# Reshaping a minibinder against protein ninG

The patch of protein ninG covered by this binder is built mostly from helices, with a few loop residues between them. It mixes hydrophobic side chains with charged ones. A 63-residue minibinder lies across it, using its second and third helices and the connecting loop. Every structure and binding outcome here is computed, with no experimental measurement behind it.

Target sequence: MTLKATRRKCKACREWFKPVMASQLVCSIPCAKAAGQSLKANKRAAERRKETREAKRRLKTRSDHMRDAQKAFNAYIRERDQGRPCISCGRNDGEVRAQAVGGTWDCGHYRSVGASPELRFEPLNAHRQCKRCNRDMSGRVVDYRINLIERIGQAAVDWLEGPHDPKKYTIQDLIEIKLAFTKMKRELEKEKA

Starting binder: SVSEVLRRFYEKAKKALERGDREEFEFYFEEFLKYFFKSSNLSREDIELYRKIWRLYFRFRRR

In silico complex, binder last:
Amino acid sequence: MTLKATRRKCKACREWFKPVMASQLVCSIPCAKAAGQSLKANKRAAERRKETREAKRRLKTRSDHMRDAQKAFNAYIRERDQGRPCISCGRNDGEVRAQAVGGTWDCGHYRSVGASPELRFEPLNAHRQCKRCNRDMSGRVVDYRINLIERIGQAAVDWLEGPHDPKKYTIQDLIEIKLAFTKMKRELEKEKA
Amino acid sequence: SVSEVLRRFYEKAKKALERGDREEFEFYFEEFLKYFFKSSNLSREDIELYRKIWRLYFRFRRR
């Protein structure tokens, strides 16, 4: 417990040296300067990362929240309709996979988001649809409607086609919608386990 | 019948909400939606119950 430590690694250059006192952490004046500059640079980097995170949080817009809510809703619809054929063409999972090219499923809206924004997050208005029908055949609406009536009934389709009150979504509304459909998807997944 | 089952789930969810029983409300809300989307050829009454239970849900989440 003397101050005569035999050797210590320099904090800057990592070379072994003999310190003249227990508090000496660097082997030379150039190394002391380098260590101070490195510590200052690390502190500045940490401050910049914190500032960037705060700026990104302030910049998250209604559009970003809308996208997140839409993703959660679409994922719920695909989970709800797992095992059901494409609402438009009737192809099942095997047949859609056999079509090759990105044989994943879309969430197809009966009343489009553009024409009927008030039905954007309405589960009766959305059903699992293969990418070919949704993207390549512009939603294939005539077949969609025929099969939708068979699936949910004329009364439900009449309601979808009838008048609906306009909706404006606050950021808080969109956060709540995202949470709701995320939870509902998770609960459906548990039922299958 | 489908409407009888949906009515029962709706009433149980509504009563749970009135008591502040969060877990019971979520259970019957989820059971309602599962049964609703498994059913075919839904009636006008079924659609109305569906709209009502969604109104309860958003009131519950907002408190």

Each step makes one or more swaps in the parent sequence, meaning the best design so far. Residues numbered up to 63 below are the binder's, and all higher numbers are the target's.

## Step 1: K34H

Q: Suppose K34H is present. Is the design predicted to become a poorer binder?

A: Yes, a poorer one. K34, on helix 2, rests against the target's L188 and E191 and forms a salt bridge with E191. Histidine only grazes E191, probably because it is shorter and mostly uncharged. The parent stays.

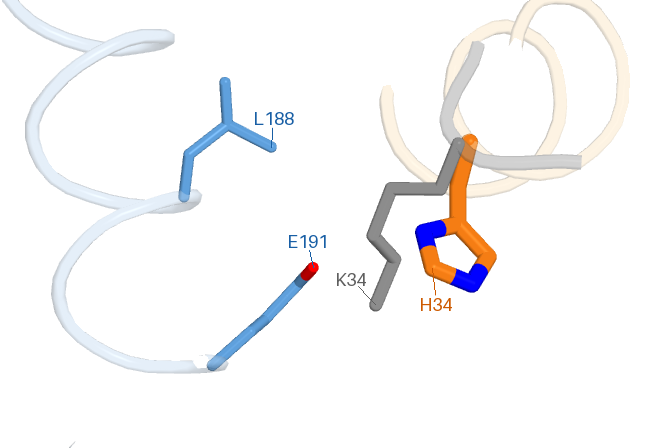
K34H beside target L188 and E191, with the old side chain gray, the new one orange and target residues blue. These views use one predicted model apiece and draw its polar contacts as dashes; the text follows the consensus of the predictions, so the two can differ.

## Step 2: L33N+L42V+R51F

Q: Does L33N+L42V+R51F reduce predicted affinity?

A: Yes, it seems to fall sharply, and no reliable bound arrangement emerges. In the parent, L33 on helix 2 touches target M184, loop residue L42 makes a backbone hydrogen bond with I152, and R51 on helix 3 lies against W159. Polar asparagine may suit methionine poorly, but the three swaps cannot be separated.

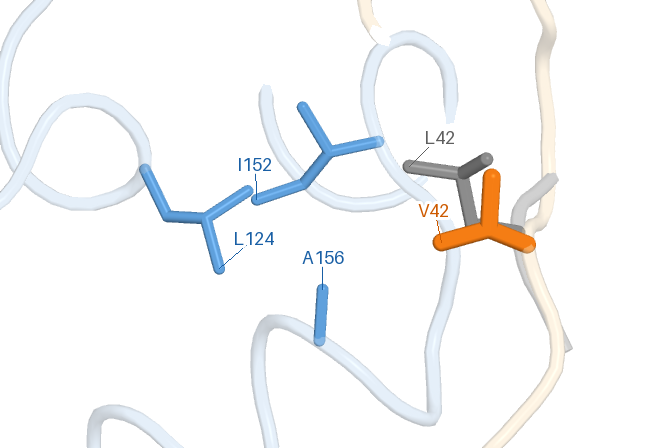
L42V with target L124, I152 and A156.

## Step 3: E26T+S39R+S40T+R62K

Q: True or false: E26T+S39R+S40T+R62K changes predicted binding very little.

A: False; it deteriorates greatly. Positions 26, 39 and 40 only brush the target before and after. Near the binder's end, R62 pairs with the acidic D173 and E176, whereas lysine merely touches E176. F37 also loses L124. Either loss could contribute.

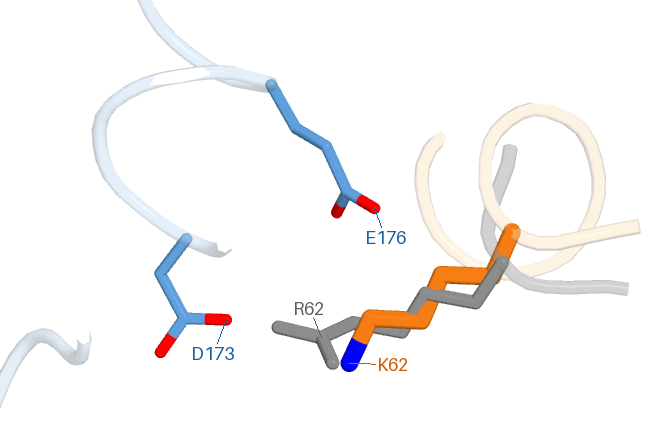
R62K with target D173 and E176.

## Step 4: K34R+F37Y+L42V+R51K

Q: Consider K34R+F37Y+L42V+R51K. Does it raise, lower or preserve predicted binding?

A: It lowers it. R34 keeps the E191 salt bridge but leaves L188, while V42 and K51 retain their predecessors' contacts. F37, on helix 2, sits against R80, P123 and L124 and hydrogen-bonds to R84 through its backbone. Tyrosine keeps only P123 and adds M184, so its hydroxyl may fit this site badly.

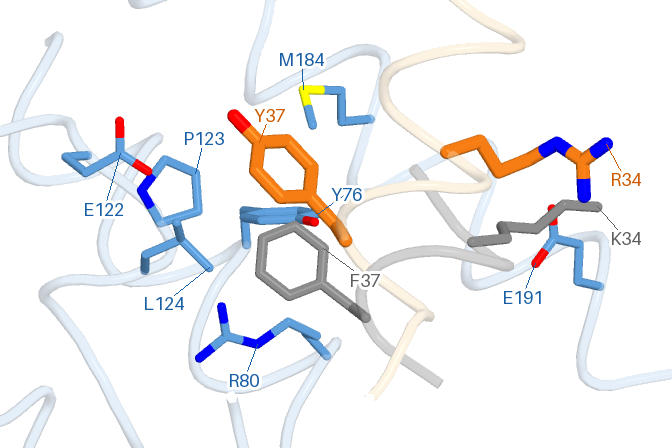
F37Y and K34R with target residues including R80, P123, L124, M184 and E191.

## Step 5: K34H+F37I+I47F

Q: Suppose the binder carries K34H+F37I+I47F. Would it be a poorer binder in the model?

A: Yes, a much poorer one, with no dependable placement on the target. K34H is already unfavorable alone. Here it comes with a shorter, branched residue at 37 and a bulky ring replacing I47, which meets A156 and W159 from helix 3. Their individual effects are unknown.

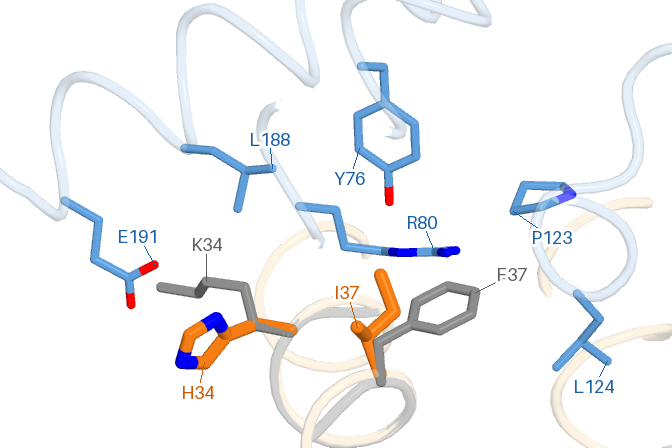
F37I and K34H laid onto the earlier design's pose, with target residues including R80, P123, L124, L188 and E191.

## Step 6: E30F

Q: Does E30F reduce the binder's computed affinity?

A: No, it seems to increase. E30, on helix 2, forms a salt bridge with K183 but also presses against the like-charged E187. Phenylalanine lies across K183, M184 and E187, and the binder's K38 gains a salt bridge with E191. Removing repulsion and covering nonpolar atoms probably outweighs the lost charge pair. E30F joins the parent sequence.

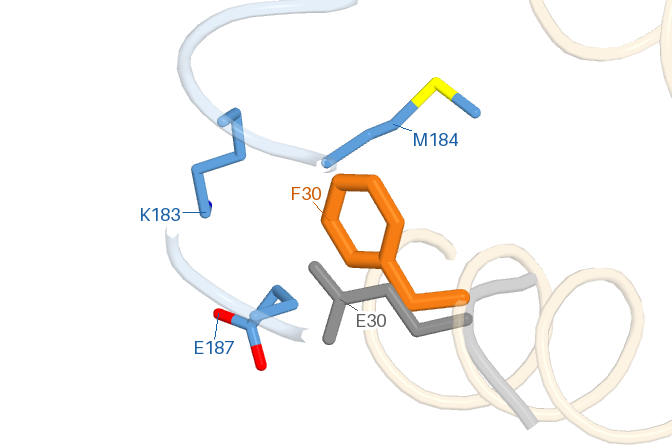
E30F with target K183, M184 and E187.

## Step 7: F30D+L33F+F37Y

Q: True or false: F30D+L33F+F37Y leaves modelled binding nearly unchanged.

A: False; it deteriorates steeply. Aspartate restores the K183 salt bridge along with the unfavorable approach to E187, and gives up M184. F33 still touches M184, but Y37 holds only R80, losing P123 and L124. Both the returning acid and the tyrosine are plausible causes.

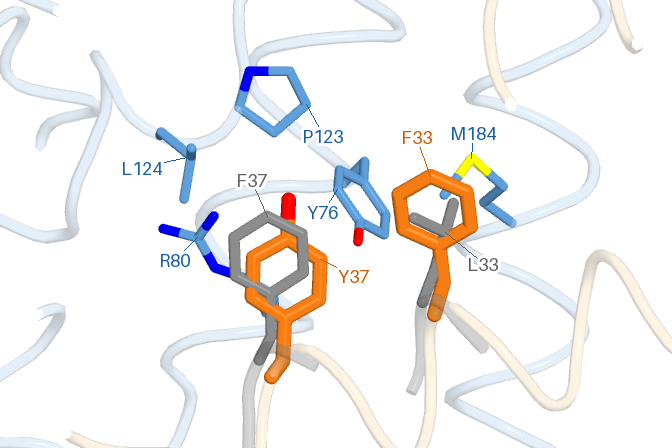
F37Y and L33F with target Y76, R80, P123, L124 and M184.

## Step 8: K34R+F37Y+L42I+Y50F

Q: Consider K34R+F37Y+L42I+Y50F. Is binding expected to rise, fall or hold?

A: It falls a long way, and the binder docks differently. R34 has no lasting contact, Y37 moves to F121, E122 and W159, and I42 moves to D173 and I177. On helix 3, Y50 hydrogen-bonds to E122 in the parent. Phenylalanine lacks the necessary hydroxyl and ends up at F181 and M184, though the shift cannot be pinned on one swap.

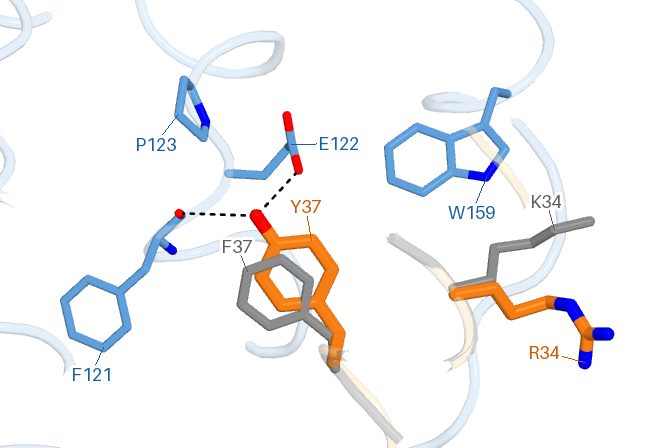
F37Y and K34R with target F121, E122, P123 and W159, the old binder laid onto the new pose.

## Step 9: F37W+I47Y+Y57K

Q: Suppose F37W+I47Y+Y57K is introduced. Is a poorer binder predicted?

A: Yes, a far poorer one, again in a different position. W37 now meets F121, E122, Y169 and I177, while Y47 leaves A156 and W159 to hydrogen-bond with D173. K57, on helix 3, loses tyrosine's contact with A180. The larger rings may not fit the original sites.

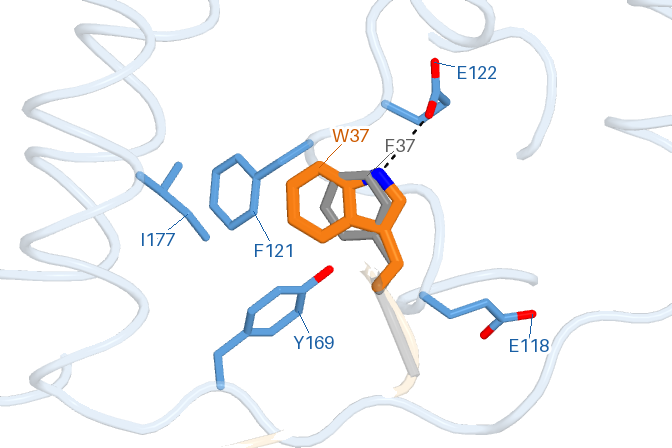
F37W with target E118, F121, E122, Y169 and I177, the old binder laid onto the new pose.

## Step 10: L33I+S40P+F60L+R62G

Q: Does L33I+S40P+F60L+R62G reduce predicted affinity?

A: No, it seems to increase. I33 keeps M184, P40 skims E150 and R151 as serine does, and position 60 stays clear of the target. G62 gives up the D173 salt bridge, but the binder's R61 now pairs with E176, which F58 also touches. R62 is therefore dispensable here. Proline may steady the loop, although no swap can claim the gain alone. All four carry forward.

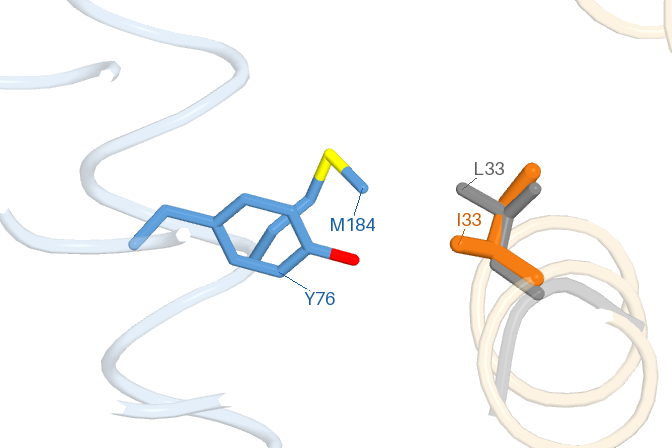
L33I with target Y76 and M184.

## Step 11: L42P

Q: True or false: L42P makes very little difference to computed binding.

A: False; binding deteriorates. Proline still touches I152, but the backbone hydrogen bond disappears, probably because proline has no amide hydrogen to donate. The binder's I47 also loses W159, and F58 loses E176. The parent keeps leucine.

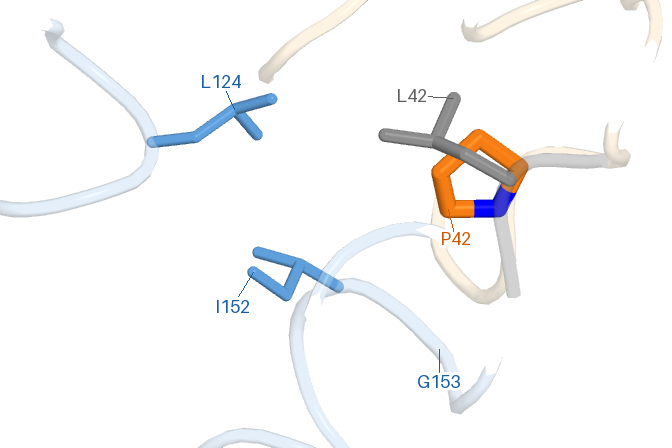
L42P with target L124, I152 and G153.

## Step 12: Y35V+K52E+R61L

Q: Consider Y35V+K52E+R61L. Does it raise, lower or preserve modelled binding?

A: It raises it. Positions 35 and 52 make no sustained target contact before or after. On helix 3, L61 trades the E176 salt bridge for a fit against E176, L179 and A180. Elsewhere, F29 gains M184, W54 gains A180 and P40 forms a backbone hydrogen bond with G153, while K34 leaves L188. Broader hydrophobic coverage is a plausible reason, though R61L is not tested alone. All three enter the parent sequence.

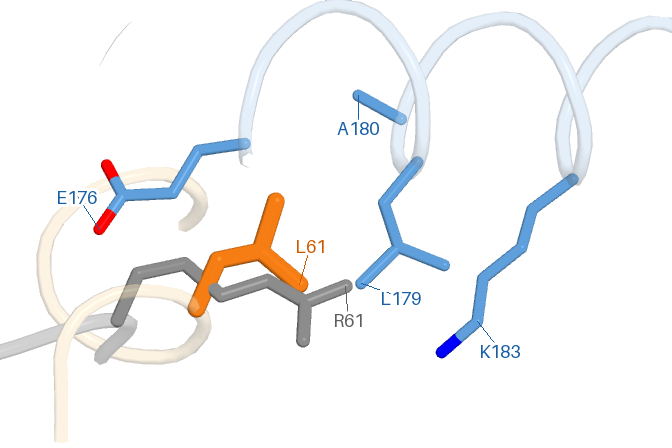
R61L with target E176, L179, A180 and K183.

## Step 13: E26Q+F36I+F37M+L42I

Q: Suppose E26Q+F36I+F37M+L42I is present. Would predicted binding be poorer?

A: No, about as good as before. Q26 loses the K183 salt bridge, and I36 loses L124. However, flexible, nonpolar M37 keeps R80, P123 and L124, while I42 retains the backbone bond and nestles against L124, I152 and A156. Gains and losses may cancel. The parent is unchanged.

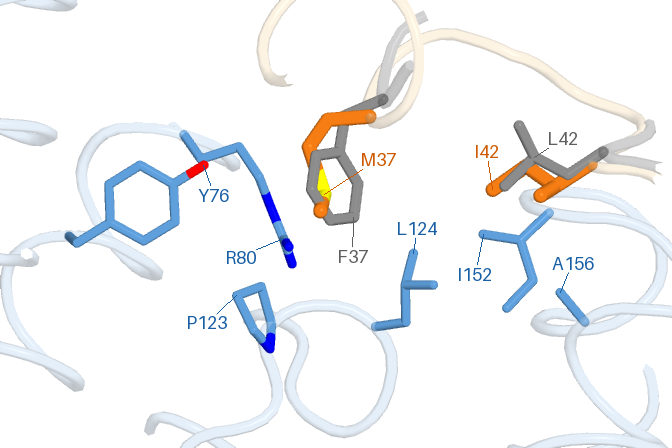
F37M and L42I with target residues including R80, P123, L124, I152 and A156.

## Step 14: R22L+F29G+F37V+Y57S

Q: Does R22L+F29G+F37V+Y57S reduce expected affinity?

A: Yes, it seems to drop heavily, leaving no trustworthy complex. R22 has no stable target contact, but the other swaps shrink rings that cover M184 (F29), the P123 site (F37) and A180 (Y57). Lost packing is a likely cause, and glycine may also weaken helix 2.

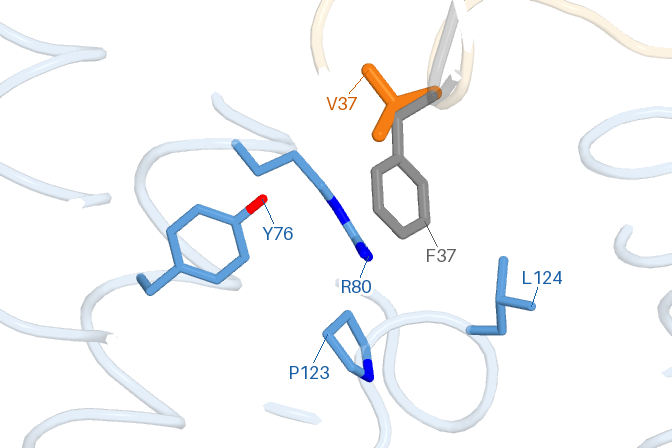
F37V with target Y76, R80, P123 and L124.

## Step 15: F29M+F30M+F36H

Q: True or false: F29M+F30M+F36H hardly changes predicted binding.

A: False; it deteriorates severely, and the binder's placement becomes uncertain. F29 and F30 both cover M184 in the parent, and F36 covers L124. Flexible methionines and a more polar histidine may be weak substitutes for these helix 2 rings, but their effects cannot be told apart.

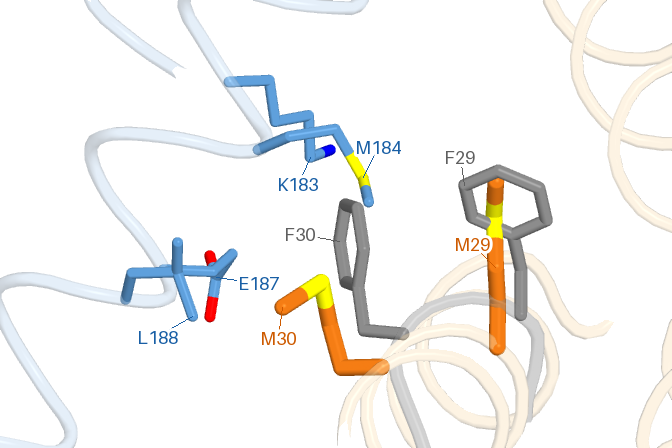
F30M and F29M with target K183, M184, E187 and L188.

## The resulting design

The best design comes from step 12 and carries E30F+L33I+Y35V+S40P+K52E+F60L+R61L+R62G. It is predicted to bind far better than the starting binder, with a confidently modelled interface.

Final binder: SVSEVLRRFYEKAKKALERGDREEFEFYFFEFIKVFFKSPNLSREDIELYREIWRLYFRLLGR

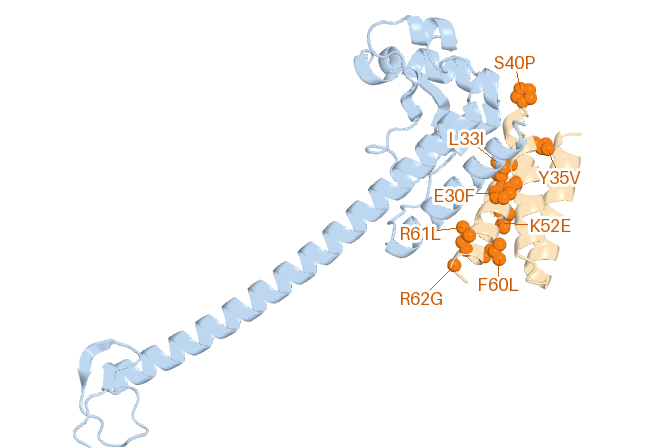
The whole final complex, with the target pale blue, the binder pale orange and side chains that differ from the start as orange spheres.

## What ninG wants from a binder

The predictions favor broad hydrophobic coverage. Binder F29, F30, I33 and W54 surround target M184, while W54, Y57, F58 and L61 cover the stretch from E176 to F181. I47 and R51 lie against W159. At position 37, phenylalanine suits R80, P123 and L124, and methionine appears tolerable.

They also favor a few polar anchors: lysine at 34 for E191, tyrosine at 50 for E122, and a residue at 42 whose backbone can hydrogen-bond to I152.

Single swaps argue against glutamate at 30, histidine at 34 and proline at 42. Tyrosine, tryptophan, isoleucine and valine at 37 also look best avoided, although that evidence comes only from combined swaps.